Designing a minibinder for an Arm DNA-binding domain

A protein surface rich in lysine and arginine poses a chemical problem: a binder must accommodate its positive charges and also make up for the water displaced on contact. The target here, an Arm DNA-binding domain-containing protein from Rhodobacterales, presents such a surface, mostly on strands. All structures and outcomes below are computed, and none has been checked by experiment.

Target sequence: MPVLSDAKVRALKPKEKPYKQADFDGLFLLVNPGGSKLWRCKYRWMGKEKLLSFGKYPDLSLKQARAQRDDARKLLAEPQFPSRPPWLC

Starting binder, 66 residues: SRAKRVRRMMKRLFRRYRESINALRSLAKYLIDQYNESDDDDVKDVYEEIHIEVDNRIDELEKEAQ

Predicted complex (target, then binder):
Amino acid sequence: MPVLSDAKVRALKPKEKPYKQADFDGLFLLVNPGGSKLWRCKYRWMGKEKLLSFGKYPDLSLKQARAQRDDARKLLAEPQFPSRPPWLC
Amino acid sequence: SRAKRVRRMMKRLFRRYRESINALRSLAKYLIDQYNESDDDDVKDVYEEIHIEVDNRIDELEKEAQ
């Protein structure tokens, strides 16, 4: 189930410290004290946690961030790069 | 500890390049790459933390250039 909505993302306000707001399947929004909202994704690859950075809200919408998460996960499922991590493409 | 040494080194690099947007963009990429190469959770936390700080500084420099 999705945890974020367009309205929720728009309404998030900066705090004294950076904080994370999770969506699902590894996608989250990082809210920095300066007000920037950064799309990031964590997932496991070969037993290790990996981090991707997709860009900033609103330049990248919730829908676009989810699409980039899905594209990264699709590359993980494809056998053409058995030793190549997706973030190197 | 290793995490403390990494923090000290990365903070030093951040201070050195604090006014150069191109150097900071390179540092941001390096921090993500190092996060992804590390097996030590404490070291990974340091790389992510400093990456957040570097991104904030890049945002500031981009606004100043408008």

The binder meets the target through its second and third helices and the loop between them. Each candidate carries substitutions in the binder and is compared with the running best, initially the starting design.

Might the E48T variant be expected to bind the target more poorly? Yes, far poorer binding is expected. E48, on the third helix, forms salt bridges with the target's K20 and K42. Threonine is shorter and uncharged, and the candidate has no reliable docked position, suggesting that these bridges anchor the binder.

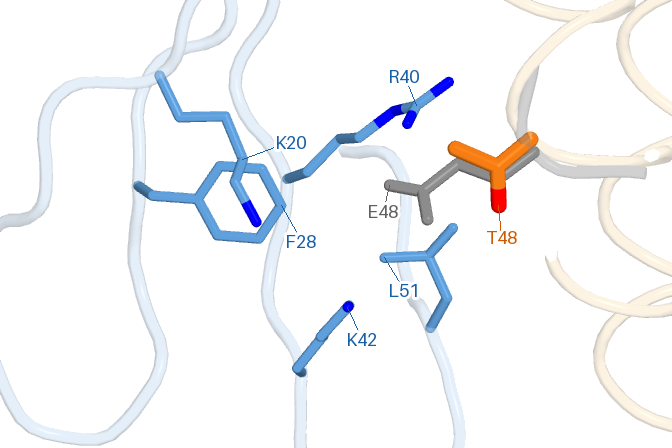
E48T near the target's K20, R40 and K42, with the old side chain gray, the new one orange and target residues blue. Dashes in these pictures mark polar contacts in a single prediction; the discussion ignores those that don't recur across predictions.

Evaluate D39R: is it predicted to be a better binder, a worse one, or equivalent? A worse one. D39, in the loop, forms a salt bridge with the target's K48. Arginine puts a positive charge beside that lysine, probably turning attraction into repulsion.

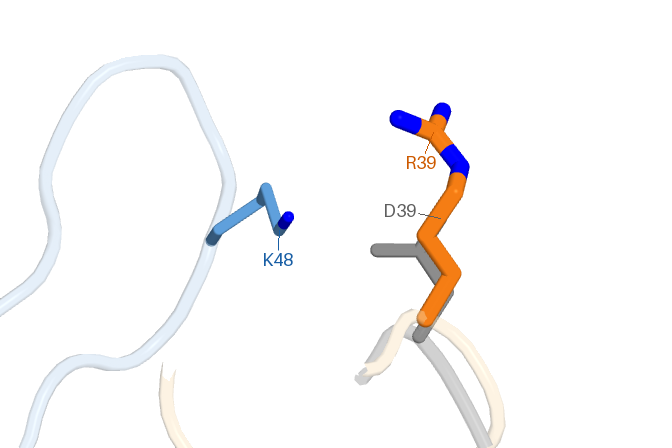
D39R beside the target's K48.

Does I32V improve predicted recognition of the target? No; it is essentially unaffected. I32, on the second helix, rests against the target's L51, which the smaller valine only grazes. That hydrophobic contact seems to contribute little, and the running best keeps I32.

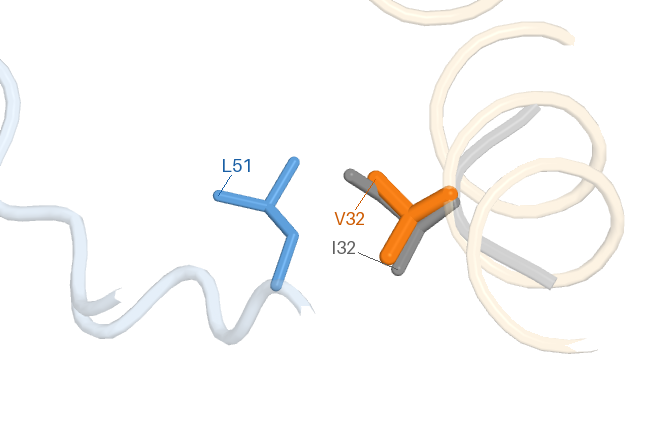
I32V beside the target's L51.

Which better describes E48V in the prediction: a stronger binder than the running best, or a weaker one? A much weaker one, with no dependable placement on the target. Valine resembles threonine in shape but is nonpolar. Neither can replace glutamate's salt bridges to the target's K20 and K42, the likely cause of both results.

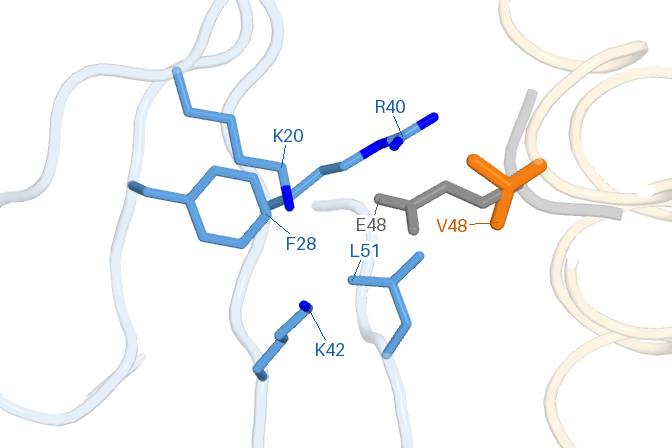
E48V near the target's K20, R40 and K42.

Could H51R weaken the modelled interaction? Yes, it likely does. H51, on the third helix, lies against the target's R40 and hydrogen-bonds to it. Arginine brings like charges together, and repulsion may disturb the wider interface: binder I32 loses contact with target L51, and binder E48 loses its bridge to target K42.

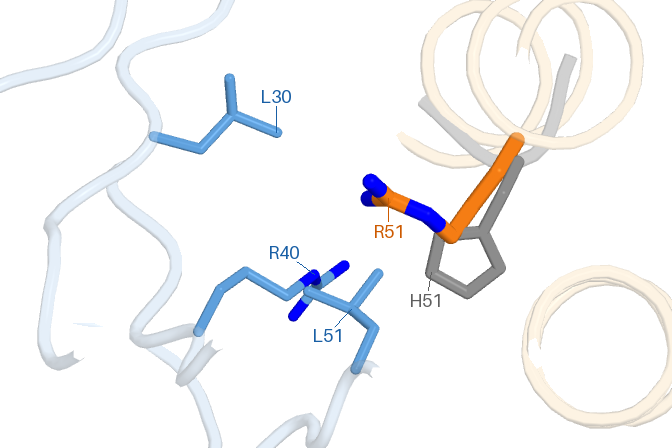
H51R near the target's L30, R40 and L51.

Might E48D/I52F be expected to bind more poorly? Yes, much more poorly, and its docking is uncertain. Aspartate keeps the charge of E48 but has less reach toward the target's K20 and K42. Phenylalanine adds bulk where I52, on the third helix, fits against the target's P18 and L30. Either change could be responsible.

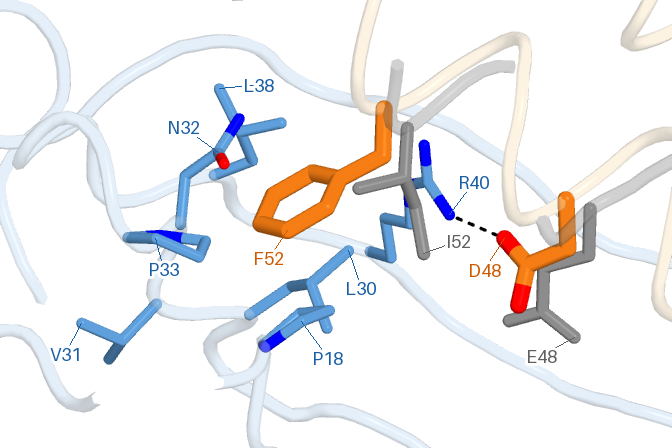
E48D/I52F with target residues including P18, L30 and R40.

Evaluate D59Y: better, worse or equivalent in predicted binding? Better, and it becomes the running best. D59, late in the third helix, hydrogen-bonds to the target's S36 and pairs with its K56. Tyrosine instead lies across the target's G34, G35 and S36, where the glycines plausibly leave room for a flat ring against the backbone. Nearby, binder D55 trades its salt bridge with target R40 for hydrogen bonds to target N32 and S36, and binder I52 gains a backbone hydrogen bond to N32.

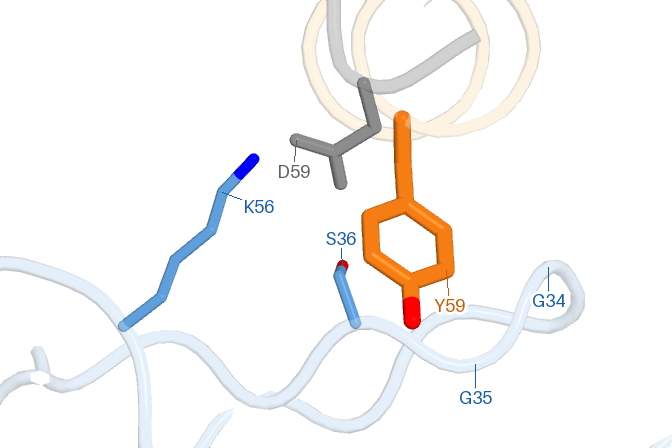
D59Y near the target's G34, G35, S36 and K56.

Does D39N/I52F improve predicted recognition? No, it worsens greatly, leaving no trustworthy binding arrangement. Asparagine removes the charge that pairs with the target's K48, while phenylalanine again enlarges the side chain facing the target's P18 and L30. Both candidates containing I52F fare badly, which hints at crowding, but neither isolates it.

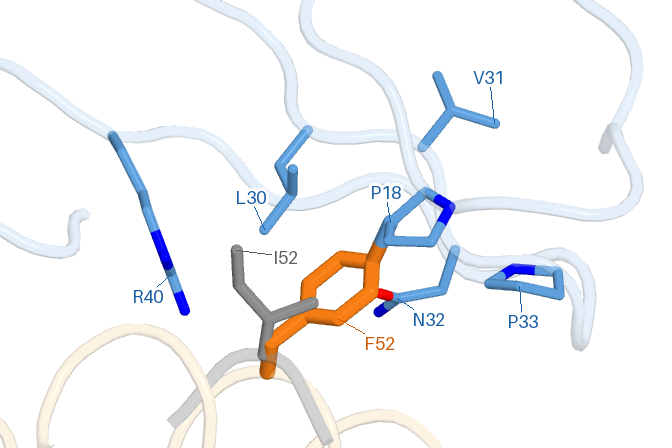
I52F near the target's P18, L30 and N32.

Is D55Y predicted to be a stronger binder than the running best, or a weaker one? A far weaker one. D55, on the third helix, now hydrogen-bonds to the target's N32 and S36 and forms a salt bridge with its K56. The tyrosine variant cannot be placed with confidence, perhaps because the ring is too large for this polar niche.

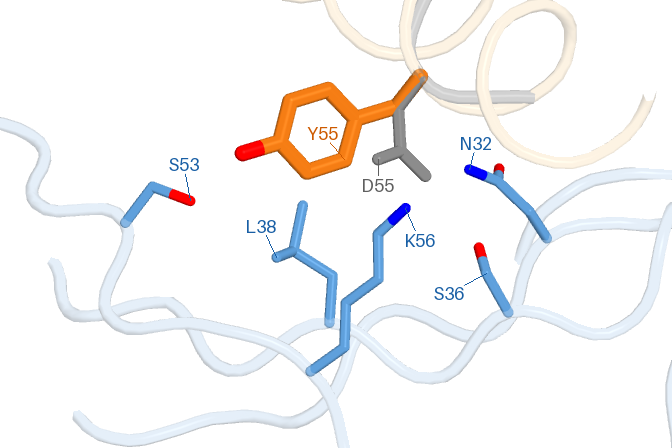
D55Y laid onto the earlier design's pose, near the target's N32, S36, L38 and K56.

Could D39L weaken the modelled interaction? Unlikely; it should stay similar, and D39 is retained. Leucine gives up the salt bridge and hardly reaches the target's K48, while binder N36 gains contact with target W87. The bridge therefore seems dispensable, which suggests that D39R suffered mainly from its added positive charge.

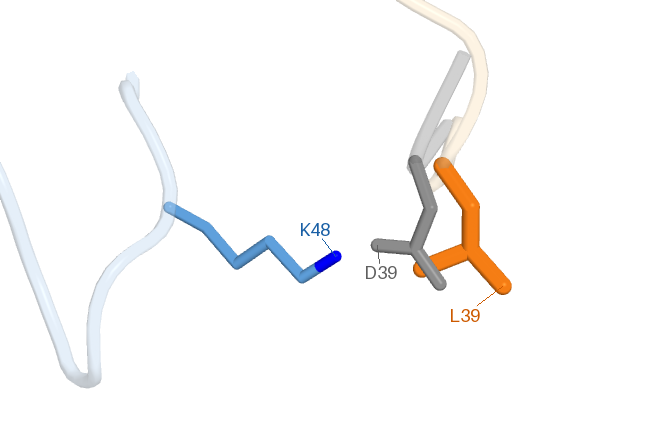
D39L beside the target's K48.

Might N36T/K63T be expected to bind more poorly? Yes, far more poorly, with no convincing docked structure. N36, on the second helix, lies against the target's K50 and makes hydrogen bonds involving the backbone with target K50 and L51. K63, on the third helix, only brushes the target's G34. A shorter, branched side chain at 36 is the more natural suspect, but the two substitutions are not tested separately.

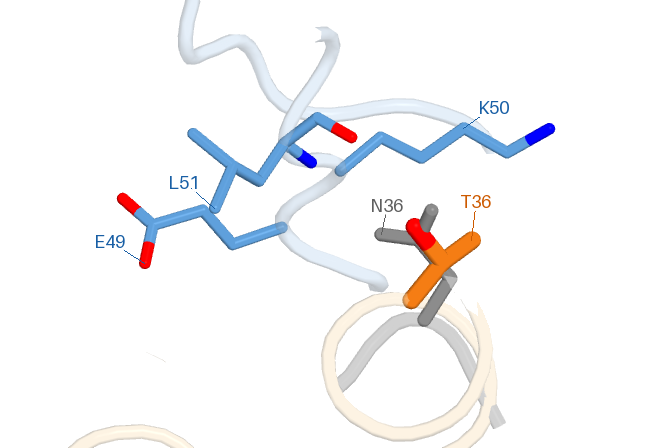
N36T near the target's E49, K50 and L51.

Evaluate E48K: is the predicted binder better, worse or equivalent? Far worse, with its position on the target unresolved. In the running best, E48 bridges to the target's K20, R40 and K42. Lysine would put a positive charge into that basic cluster, presumably adding repulsion to the loss of the bridges.

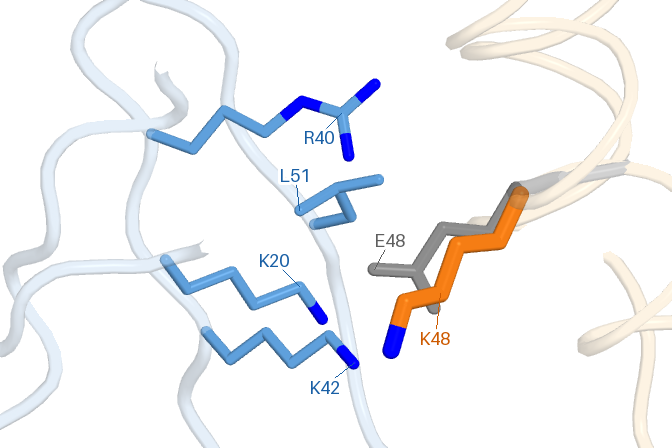
E48K laid onto the earlier design's pose, near the target's K20, R40 and K42.

Does Y59R improve predicted recognition? No, it worsens sharply, and no reliable complex emerges. The substitution removes the ring covering the target's G34, G35 and S36. Flexible arginine may cover that surface poorly and be repelled by the target's nearby K56.

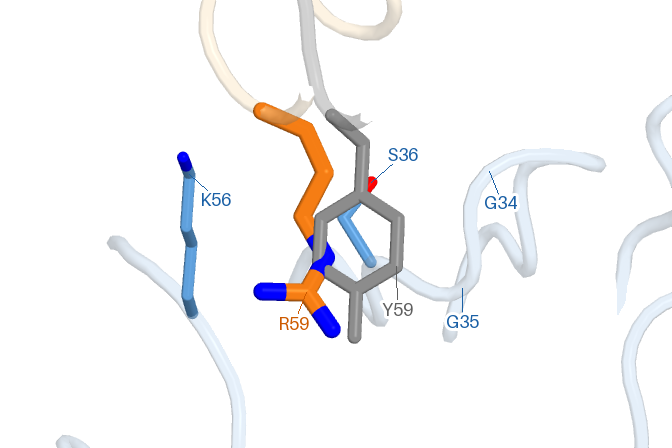
Y59R near the target's G34, G35, S36 and K56.

Which better describes H51D/E64A in the prediction: stronger than the running best, or weaker? Stronger, and both substitutions are carried forward. D51 forms a salt bridge with the target's R40, replacing histidine's hydrogen bond and packing. Position 64, on the third helix, makes no lasting target contact before or after. Elsewhere, binder D39 settles against target K48, but binder E48 loses its bridge to R40, binder I52 loses its hydrogen bond to target N32, and binder N56 loses contact with N32. The new bridge could explain the gain, though alanine may also help by favoring the helix, so neither substitution can be credited alone.

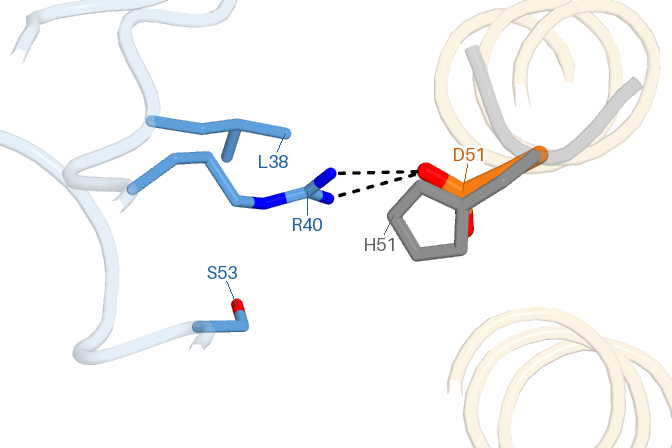
H51D near the target's L38, R40 and S53.

Could D55T weaken the modelled interaction? Unlikely; it should strengthen it, and this candidate becomes the running best. Threonine keeps aspartate's hydrogen bond to the target's N32 and its contact with L38, but loses the bond to S36. Binder N56 regains contact with target N32, while binder D39 packs less closely on target K48. These exchanges do not clearly explain the gain. A compact, neutral side chain may be easier to bury beside leucine than a charged one, while avoiding tyrosine's bulk.

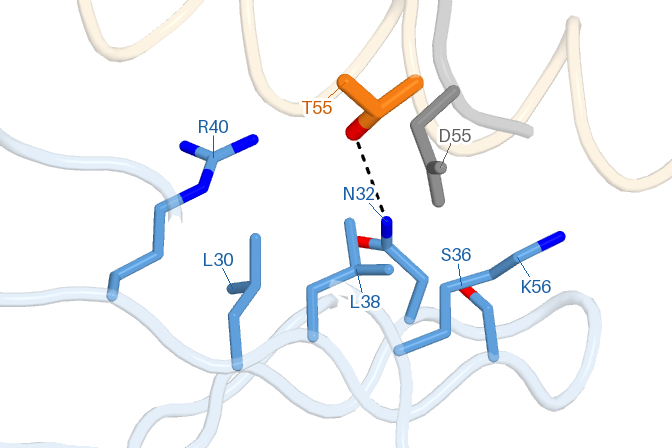
D55T near the target's N32, S36 and L38.

Might D51Q be expected to bind more poorly? No; binding should be similar, and D51 stays. Glutamine replaces the salt bridge to the target's R40 with a hydrogen bond. A suitable polar partner apparently suffices, so negative charge at 51 is unlikely to be the whole explanation for the H51D/E64A gain.

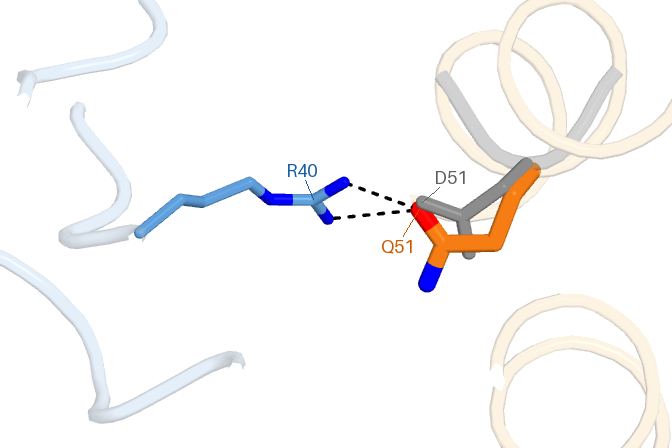
D51Q beside the target's R40.

The overall best design is H51D/D55T/D59Y/E64A. It has a confidently modelled interface and is predicted to bind far better than the starting design.

Final sequence: SRAKRVRRMMKRLFRRYRESINALRSLAKYLIDQYNESDDDDVKDVYEEIDIEVTNRIYELEKAAQ

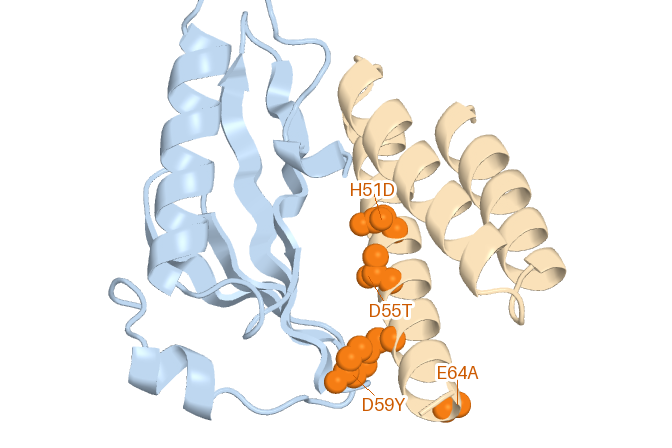
The final complex, with the target pale blue, the binder pale orange and side chains that differ from the start as orange spheres.

For this target, the predictions favor an interface carried largely by the binder's third helix: glutamate at 48 for the target's K20 and K42, aspartate or glutamine at 51 for R40, compact threonine at 55 for N32 and L38, and tyrosine at 59 over G34, G35 and S36. Binder I52 and N36 are worth keeping, although both were changed only in pairs. Binder Y35 and K44 hydrogen-bond to target E49, and binder E62 pairs with target K56, but their importance is untested. Position 32 tolerates valine and position 39 tolerates leucine. The predictions argue against losing the glutamate at 48, putting a large ring at 55, or placing positive charge at 39, 48, 51 or 59.